# Varying a helical minibinder against a plant actin-depolymerizing factor

The target is actin-depolymerizing factor 10-like from Pentapetalae, a member of a protein family that promotes actin filament turnover.

Target sequence: MANSSSGMYVNDDCKLKFLELKAKRNYRFIVYKIDEQTQQVIVDKLGGPQETYEDFTNSLPEHECRYAVFDYDFTTDENCQKSKIFFFAWSPDGSRVRSKMLYASSKDKFKRQLDGIQAELQATDPSEMTLDIIKARAL

The site centers on a target helix with exposed nonpolar side chains and charged neighbors, and it extends to nearby loops and a strand. A 70-residue minibinder covers it with two helices.

Starting binder sequence: QRPLTEERRERLKVIKAELFAIAYIIFLQEEDVEAAEPKTEESDRRLRNLERRHGRIFKIFLKVDQRINQ

Structure prediction before any mutation:
Amino acid sequence: MANSSSGMYVNDDCKLKFLELKAKRNYRFIVYKIDEQTQQVIVDKLGGPQETYEDFTNSLPEHECRYAVFDYDFTTDENCQKSKIFFFAWSPDGSRVRSKMLYASSKDKFKRQLDGIQAELQATDPSEMTLDIIKARAL
Amino acid sequence: QRPLTEERRERLKVIKAELFAIAYIIFLQEEDVEAAEPKTEESDRRLRNLERRHGRIFKIFLKVDQRINQ
Repeated sequence: MANSSSGMYVNDDCKLKFLELKAKRNYRFIVYKIDEQTQQVIVDKLGGPQETYEDFTNSLPEHECRYAVFDYDFTTDENCQKSKIFFFAWSPDGSRVRSKMLYASSKDKFKRQLDGIQAELQATDPSEMTLDIIKARAL
Repeated sequence: QRPLTEERRERLKVIKAELFAIAYIIFLQEEDVEAAEPKTEESDRRLRNLERRHGRIFKIFLKVDQRINQ
């Protein structure tokens, strides 16, 4: 194996909060960040069940990368309530190049810790993650 | 939106790896220019050009990665 450096660690709380979101639906979203000093992904913010998609997108920093999950509720044409858990990779244009590269290389390992992700979006600005876009991906 | 065949998915993974390597090389060049002394108008222009090139390659990388994960 050519990659001998320790990979990005995932703080246990990341997986525990995700399991709470799935099992209890007590969070609408979770925002994660990489703590570069400790080389681990940690929970940055928890969104309550009353928060909207707009609240979620407003929570993402304009100049820093993040990962996130959002529990998207919708109704089908047959009037059935459904949800899909979306994973987001947020890499805004104004973020540091080192951070963009770190998040890009760590994403697959981190996502594998979050069992049950049903859709994924990459976004570099809010126009790439509008509500219309996530609706289209859910259907 | 058609599912990828396994052959197409593997080809995209190769392309993704190549794009990442190119972006990483540009990033290393940016670090070298940023660390070098003295800071001149030429070195500032070179850094801005490298940042722009990295941005273009990185956006393509993200699109390829998104296609693989659809």

All structures and binding effects here come from computed models of the complex, not from measurements. Each variant is compared with the parent sequence, meaning the best design so far, and its mutation is carried forward only if it improves on that parent.

## F61N

Replacing F61 on binder helix 2 with asparagine is computed to be strongly unfavorable. The phenylalanine lies against target A104, whereas the variant cannot be placed reliably on the target. Alanine's tiny side chain leaves room for a broad ring, and a short, polar asparagine probably cannot fill that space.

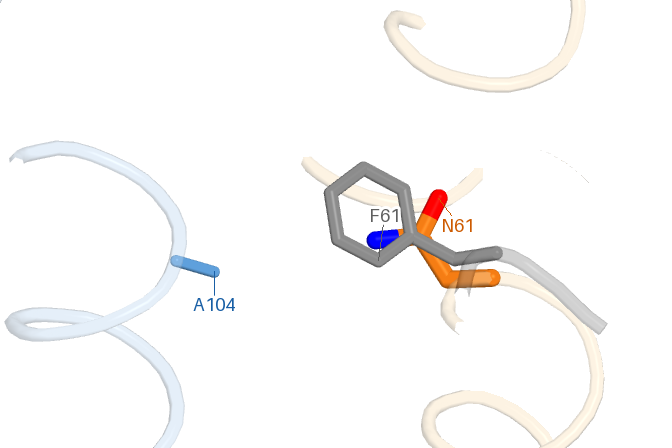
F61N beside target A104, with the old side chain in gray, the new one in orange and the target in blue. The close-ups each come from a single predicted structure, whose polar contacts are dashed; a bond that most other predictions lack is treated as absent in the text.

## N69H

N69H, near the end of binder helix 2, is computed to be unfavorable. Both asparagine and histidine rest against E120 on the target strand, so the contacts do not explain the difference.

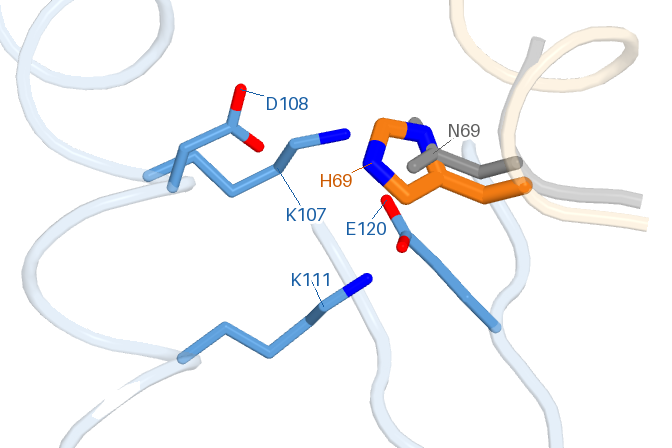
N69H with target K107, D108, K111 and E120.

## H54V

Valine in place of H54 on binder helix 2 is computed to be unfavorable. Histidine touches target V97 and M101, while valine reaches only V97. Binder A23 and F58 also lose touch with target M101, and binder Q66 loses its hydrogen bond to the target backbone. A new salt bridge from binder E34 to target R96 apparently cannot make up for these losses.

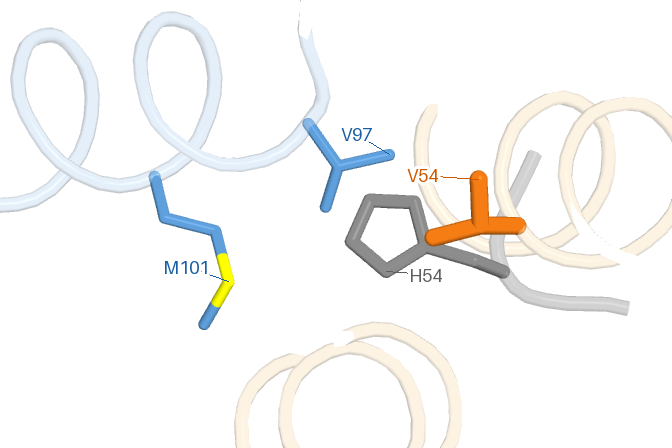
H54V with target V97 and M101.

## F27I

On binder helix 1, F27I is computed to be highly unfavorable. The parent's ring sits against target V97 and R98, but with isoleucine the model finds no dependable binding arrangement. Both side chains are hydrophobic, which suggests that the reach and flat face of the ring matter too.

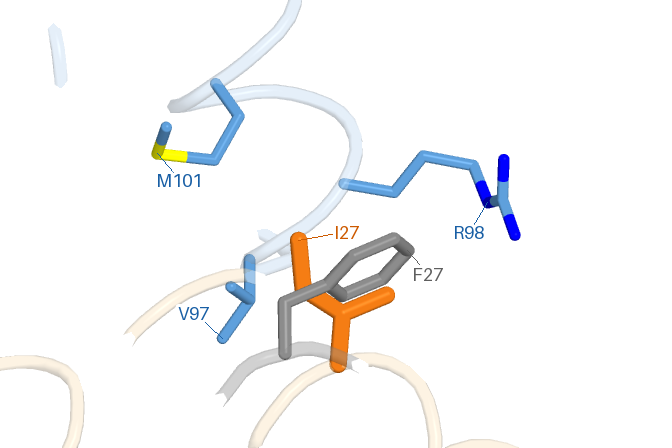
F27I with target V97, R98 and M101.

## Q66K

The computed effect of Q66K, on binder helix 2, is strongly unfavorable. Glutamine lies against target Q122 and hydrogen-bonds to its backbone. With lysine, the binder's placement becomes uncertain. Lysine lacks glutamine's hydrogen-bond-accepting oxygen and would bring a positive charge near target R137, and either could contribute.

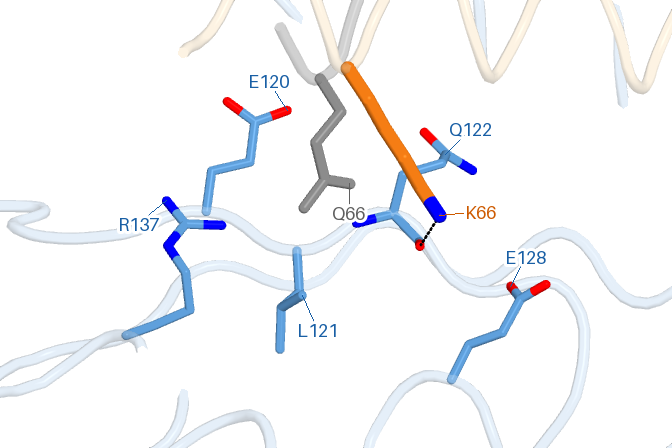
Q66K with target E120, L121, Q122, E128 and R137.

## Q66H

Histidine at the same binder position, Q66H, is computed to be very unfavorable. Where glutamine bonds to the backbone of target Q122, this variant yields no trustworthy complex to inspect. Histidine can form hydrogen bonds, but its rigid ring may be unable to present them where the flexible glutamine does.

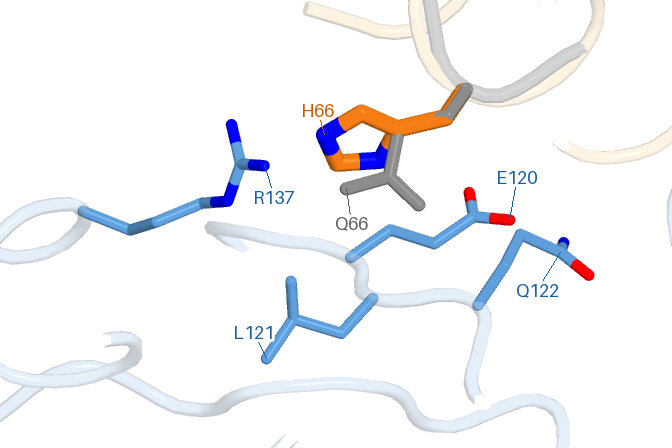
Q66H laid onto the parent's pose, with target E120, L121, Q122 and R137.

## F58L

Changing F58 on binder helix 2 to leucine is computed to be strongly unfavorable. The phenylalanine spans target K100, M101 and A104 in the middle of the site, and the leucine variant has no well-defined docking position. Leucine keeps the nonpolar character but probably covers too little of the target helix.

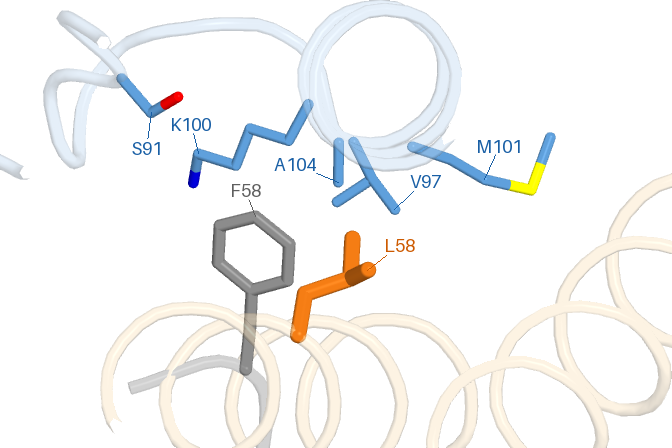
F58L with target S91, V97, K100, M101 and A104.

## E31Q

The mutation E31Q on binder helix 1 is computed to be unfavorable. Glutamate forms a salt bridge with target R98, while glutamine makes no lasting contact with the target. Because the two side chains are nearly the same size, the lost negative charge is the likely cause.

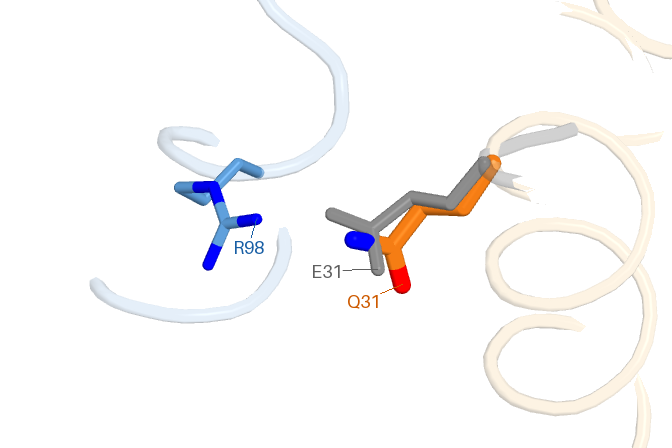
E31Q with target R98.

## F58I

With F58I on binder helix 2, the computed outcome is highly unfavorable. The ring that covers target K100, M101 and A104 is gone, and the predicted complex is unreliable. Leucine and isoleucine branch differently yet fare alike, pointing to a need for phenylalanine's size or aromatic surface.

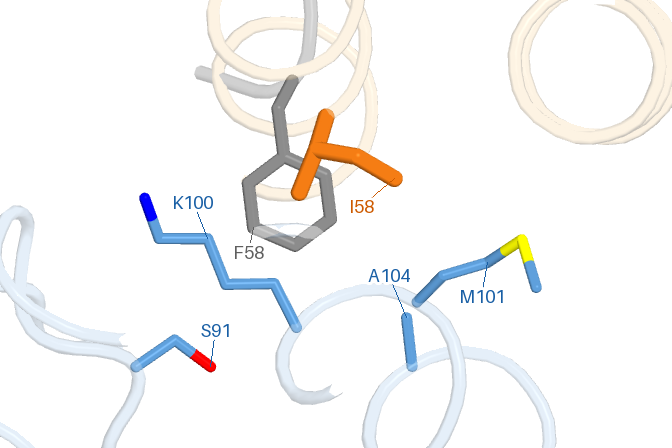
F58I with target S91, K100, M101 and A104.

## F20T

Threonine in place of F20 on binder helix 1 is computed to be strongly unfavorable. Phenylalanine touches target M101 and S105, but threonine keeps only S105, and the binder shifts on the target.

Binder Y24 loses target M101, binder F27 loses target V97, and the salt bridge from binder K59 to target D93 breaks. In exchange, binder E34 pairs with target R96, while binder H54 and F61 meet target R98 and M101, respectively. Such widespread rearrangement suggests that the large ring helps seat both helices.

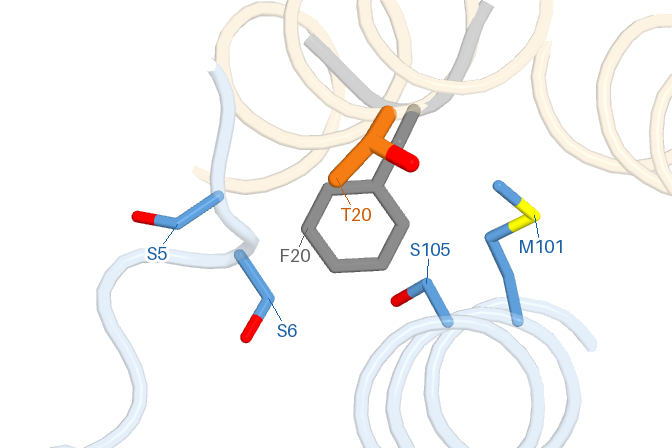
F20T with the old binder laid onto the new pose, showing target S5, S6, M101 and S105.

## F61Y

Replacing F61 on binder helix 2 with tyrosine is computed to be favorable. Tyrosine lies against target A104 just as phenylalanine does, preserving the ring that asparagine lacks. Its hydroxyl may suit the polar surroundings, though no new hydrogen bond appears to account for the gain. F61Y becomes part of the parent sequence.

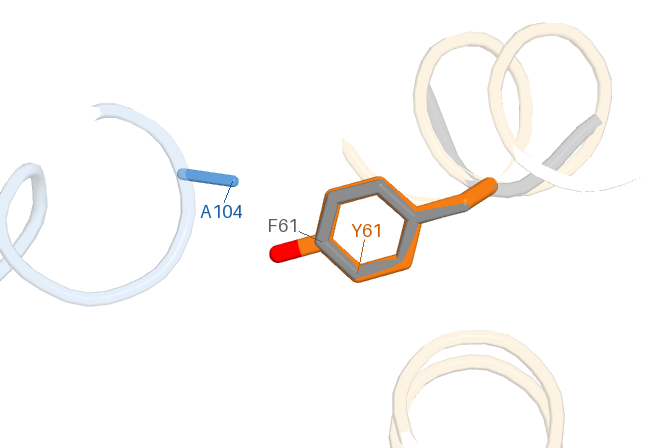
F61Y with target A104.

## F27R

F27R on binder helix 1 is computed to be very unfavorable. In the current parent, the ring contacts target V97, R98 and M101. Arginine leaves the binding mode unresolved, plausibly because it removes nonpolar cover and sets a positive charge beside target R98.

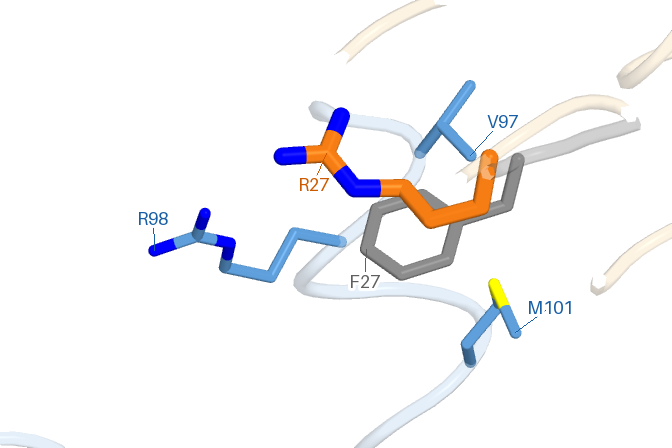
F27R with target V97, R98 and M101.

## Q66E

On binder helix 2, Q66E is computed to be roughly neutral. Glutamate keeps the hydrogen bond to the backbone of target Q122 and adds a salt bridge with target R137. It gives up glutamine's packing against Q122, which binder L62 now touches.

Glutamine and glutamate share a length and a terminal oxygen acceptor, which may explain why both fit where lysine and histidine do not. The added salt bridge brings no clear net benefit, and the parent keeps Q66.

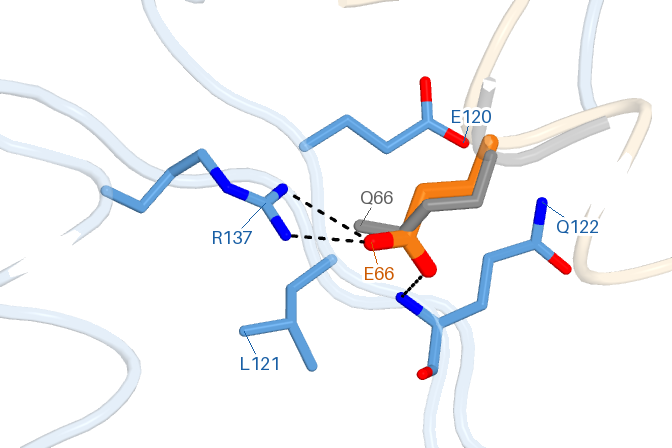
Q66E with target E120, L121, Q122 and R137.

## H54Y

Swapping H54 on binder helix 2 for tyrosine is computed to be strongly unfavorable. Tyrosine retains histidine's contacts with target V97 and M101 and also reaches K100, but binder F58 loses its contact with target M101. The same loss accompanies H54V, so histidine may be the size that lets its neighbor settle against the methionine.

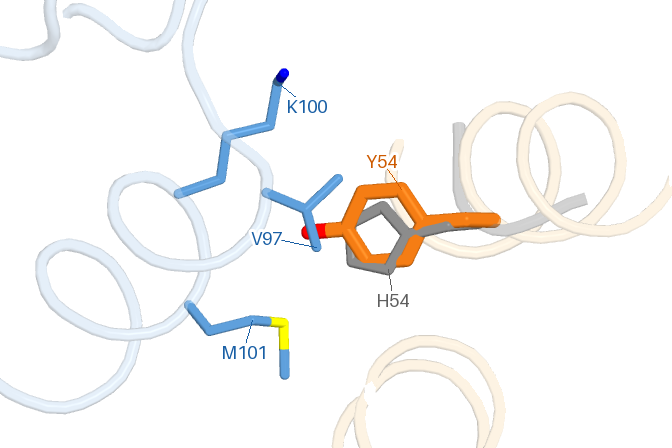
H54Y with target V97, K100 and M101.

## F27D

The computed result for F27D, on binder helix 1, is highly unfavorable. Without the ring over target V97, R98 and M101, no convincing complex emerges. Aspartate could in principle pair with the arginine, but it is short and costly to bury, probably a poor match for the valine and methionine.

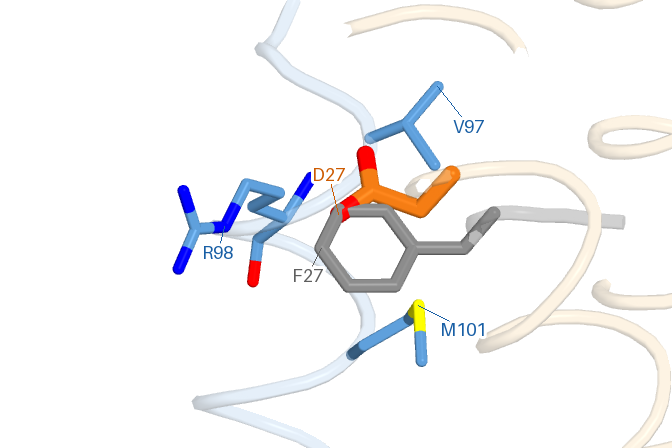
F27D with target V97, R98 and M101.

## E30V

Valine in place of E30 on binder helix 1 is computed to be strongly favorable. Glutamate rests against target V97, whereas valine only grazes it. Elsewhere, binder E34 gains a salt bridge with target R96, and binder H54 reaches target K100. Binder D65 is no longer close to the like-charged target D108, although binder K59 loses its hydrogen bond to target T124.

With so little direct contact, the benefit may come from removing a charge beside a nonpolar patch, or from these adjustments around it. E30V joins F61Y in the parent sequence.

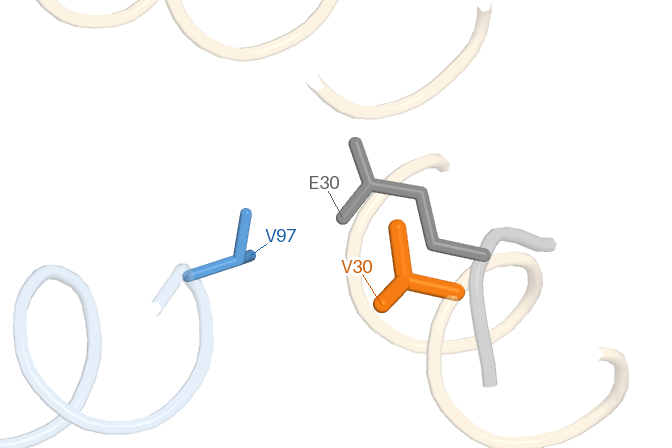
E30V with target V97.

## F27Y

F27Y on binder helix 1 is computed to make little difference. Tyrosine preserves the contacts with target V97, R98 and M101 and adds a hydrogen bond to R98. Set beside isoleucine, arginine and aspartate, it suggests that the aromatic ring is what this position needs. The parent retains F27.

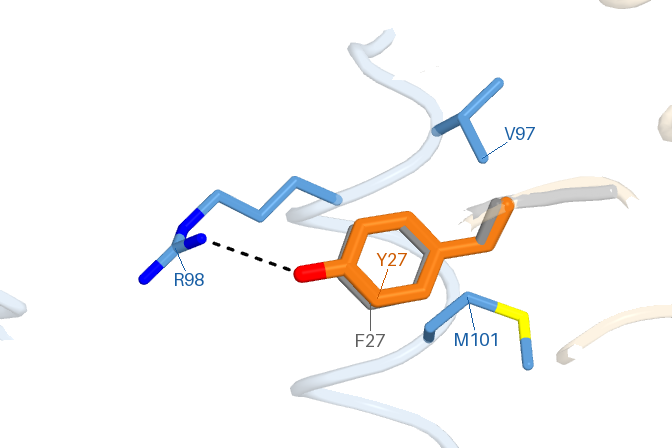
F27Y with target V97, R98 and M101.

## The resulting design

The best design overall carries E30V and F61Y. It is computed to be much more favorable than the starting binder, and its interface is predicted with confidence.

Final binder sequence: QRPLTEERRERLKVIKAELFAIAYIIFLQVEDVEAAEPKTEESDRRLRNLERRHGRIFKIYLKVDQRINQ

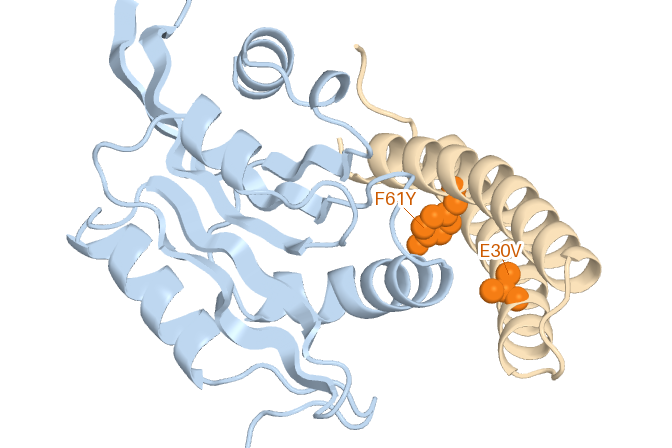
The whole final complex, with the target in pale blue, the binder in pale orange and the side chains from E30V and F61Y as orange spheres.

## What this target wants from a binder

The predictions favor aromatic side chains over the target helix that carries V97, M101 and A104. Binder F20 and F27 supply them from helix 1, and F58 and Y61 from helix 2. Every nonaromatic replacement tried at these positions is strongly unfavorable, even hydrophobic leucine or isoleucine. Tyrosine is preferred at binder position 61 and about equal to phenylalanine at 27. Beside this core, histidine suits position 54 better than the smaller valine or larger tyrosine, and valine suits position 30 far better than glutamate.

Around the rim, the models favor complementary polar groups. Binder position 31 does better with a negative charge facing target R98, and the final design also pairs binder E34 with target R96 and binder K59 with target D93. Along the target strand, binder position 66 favors glutamine or glutamate bonded to the backbone of target Q122, and position 69 favors asparagine over histidine.

The predictions argue against shrinking the core rings, putting either charge at binder position 27, or placing lysine or histidine at 66. An extra hydrogen bond or salt bridge does not by itself improve predicted binding, so each mutation is best judged together with its effects on the rest of the interface.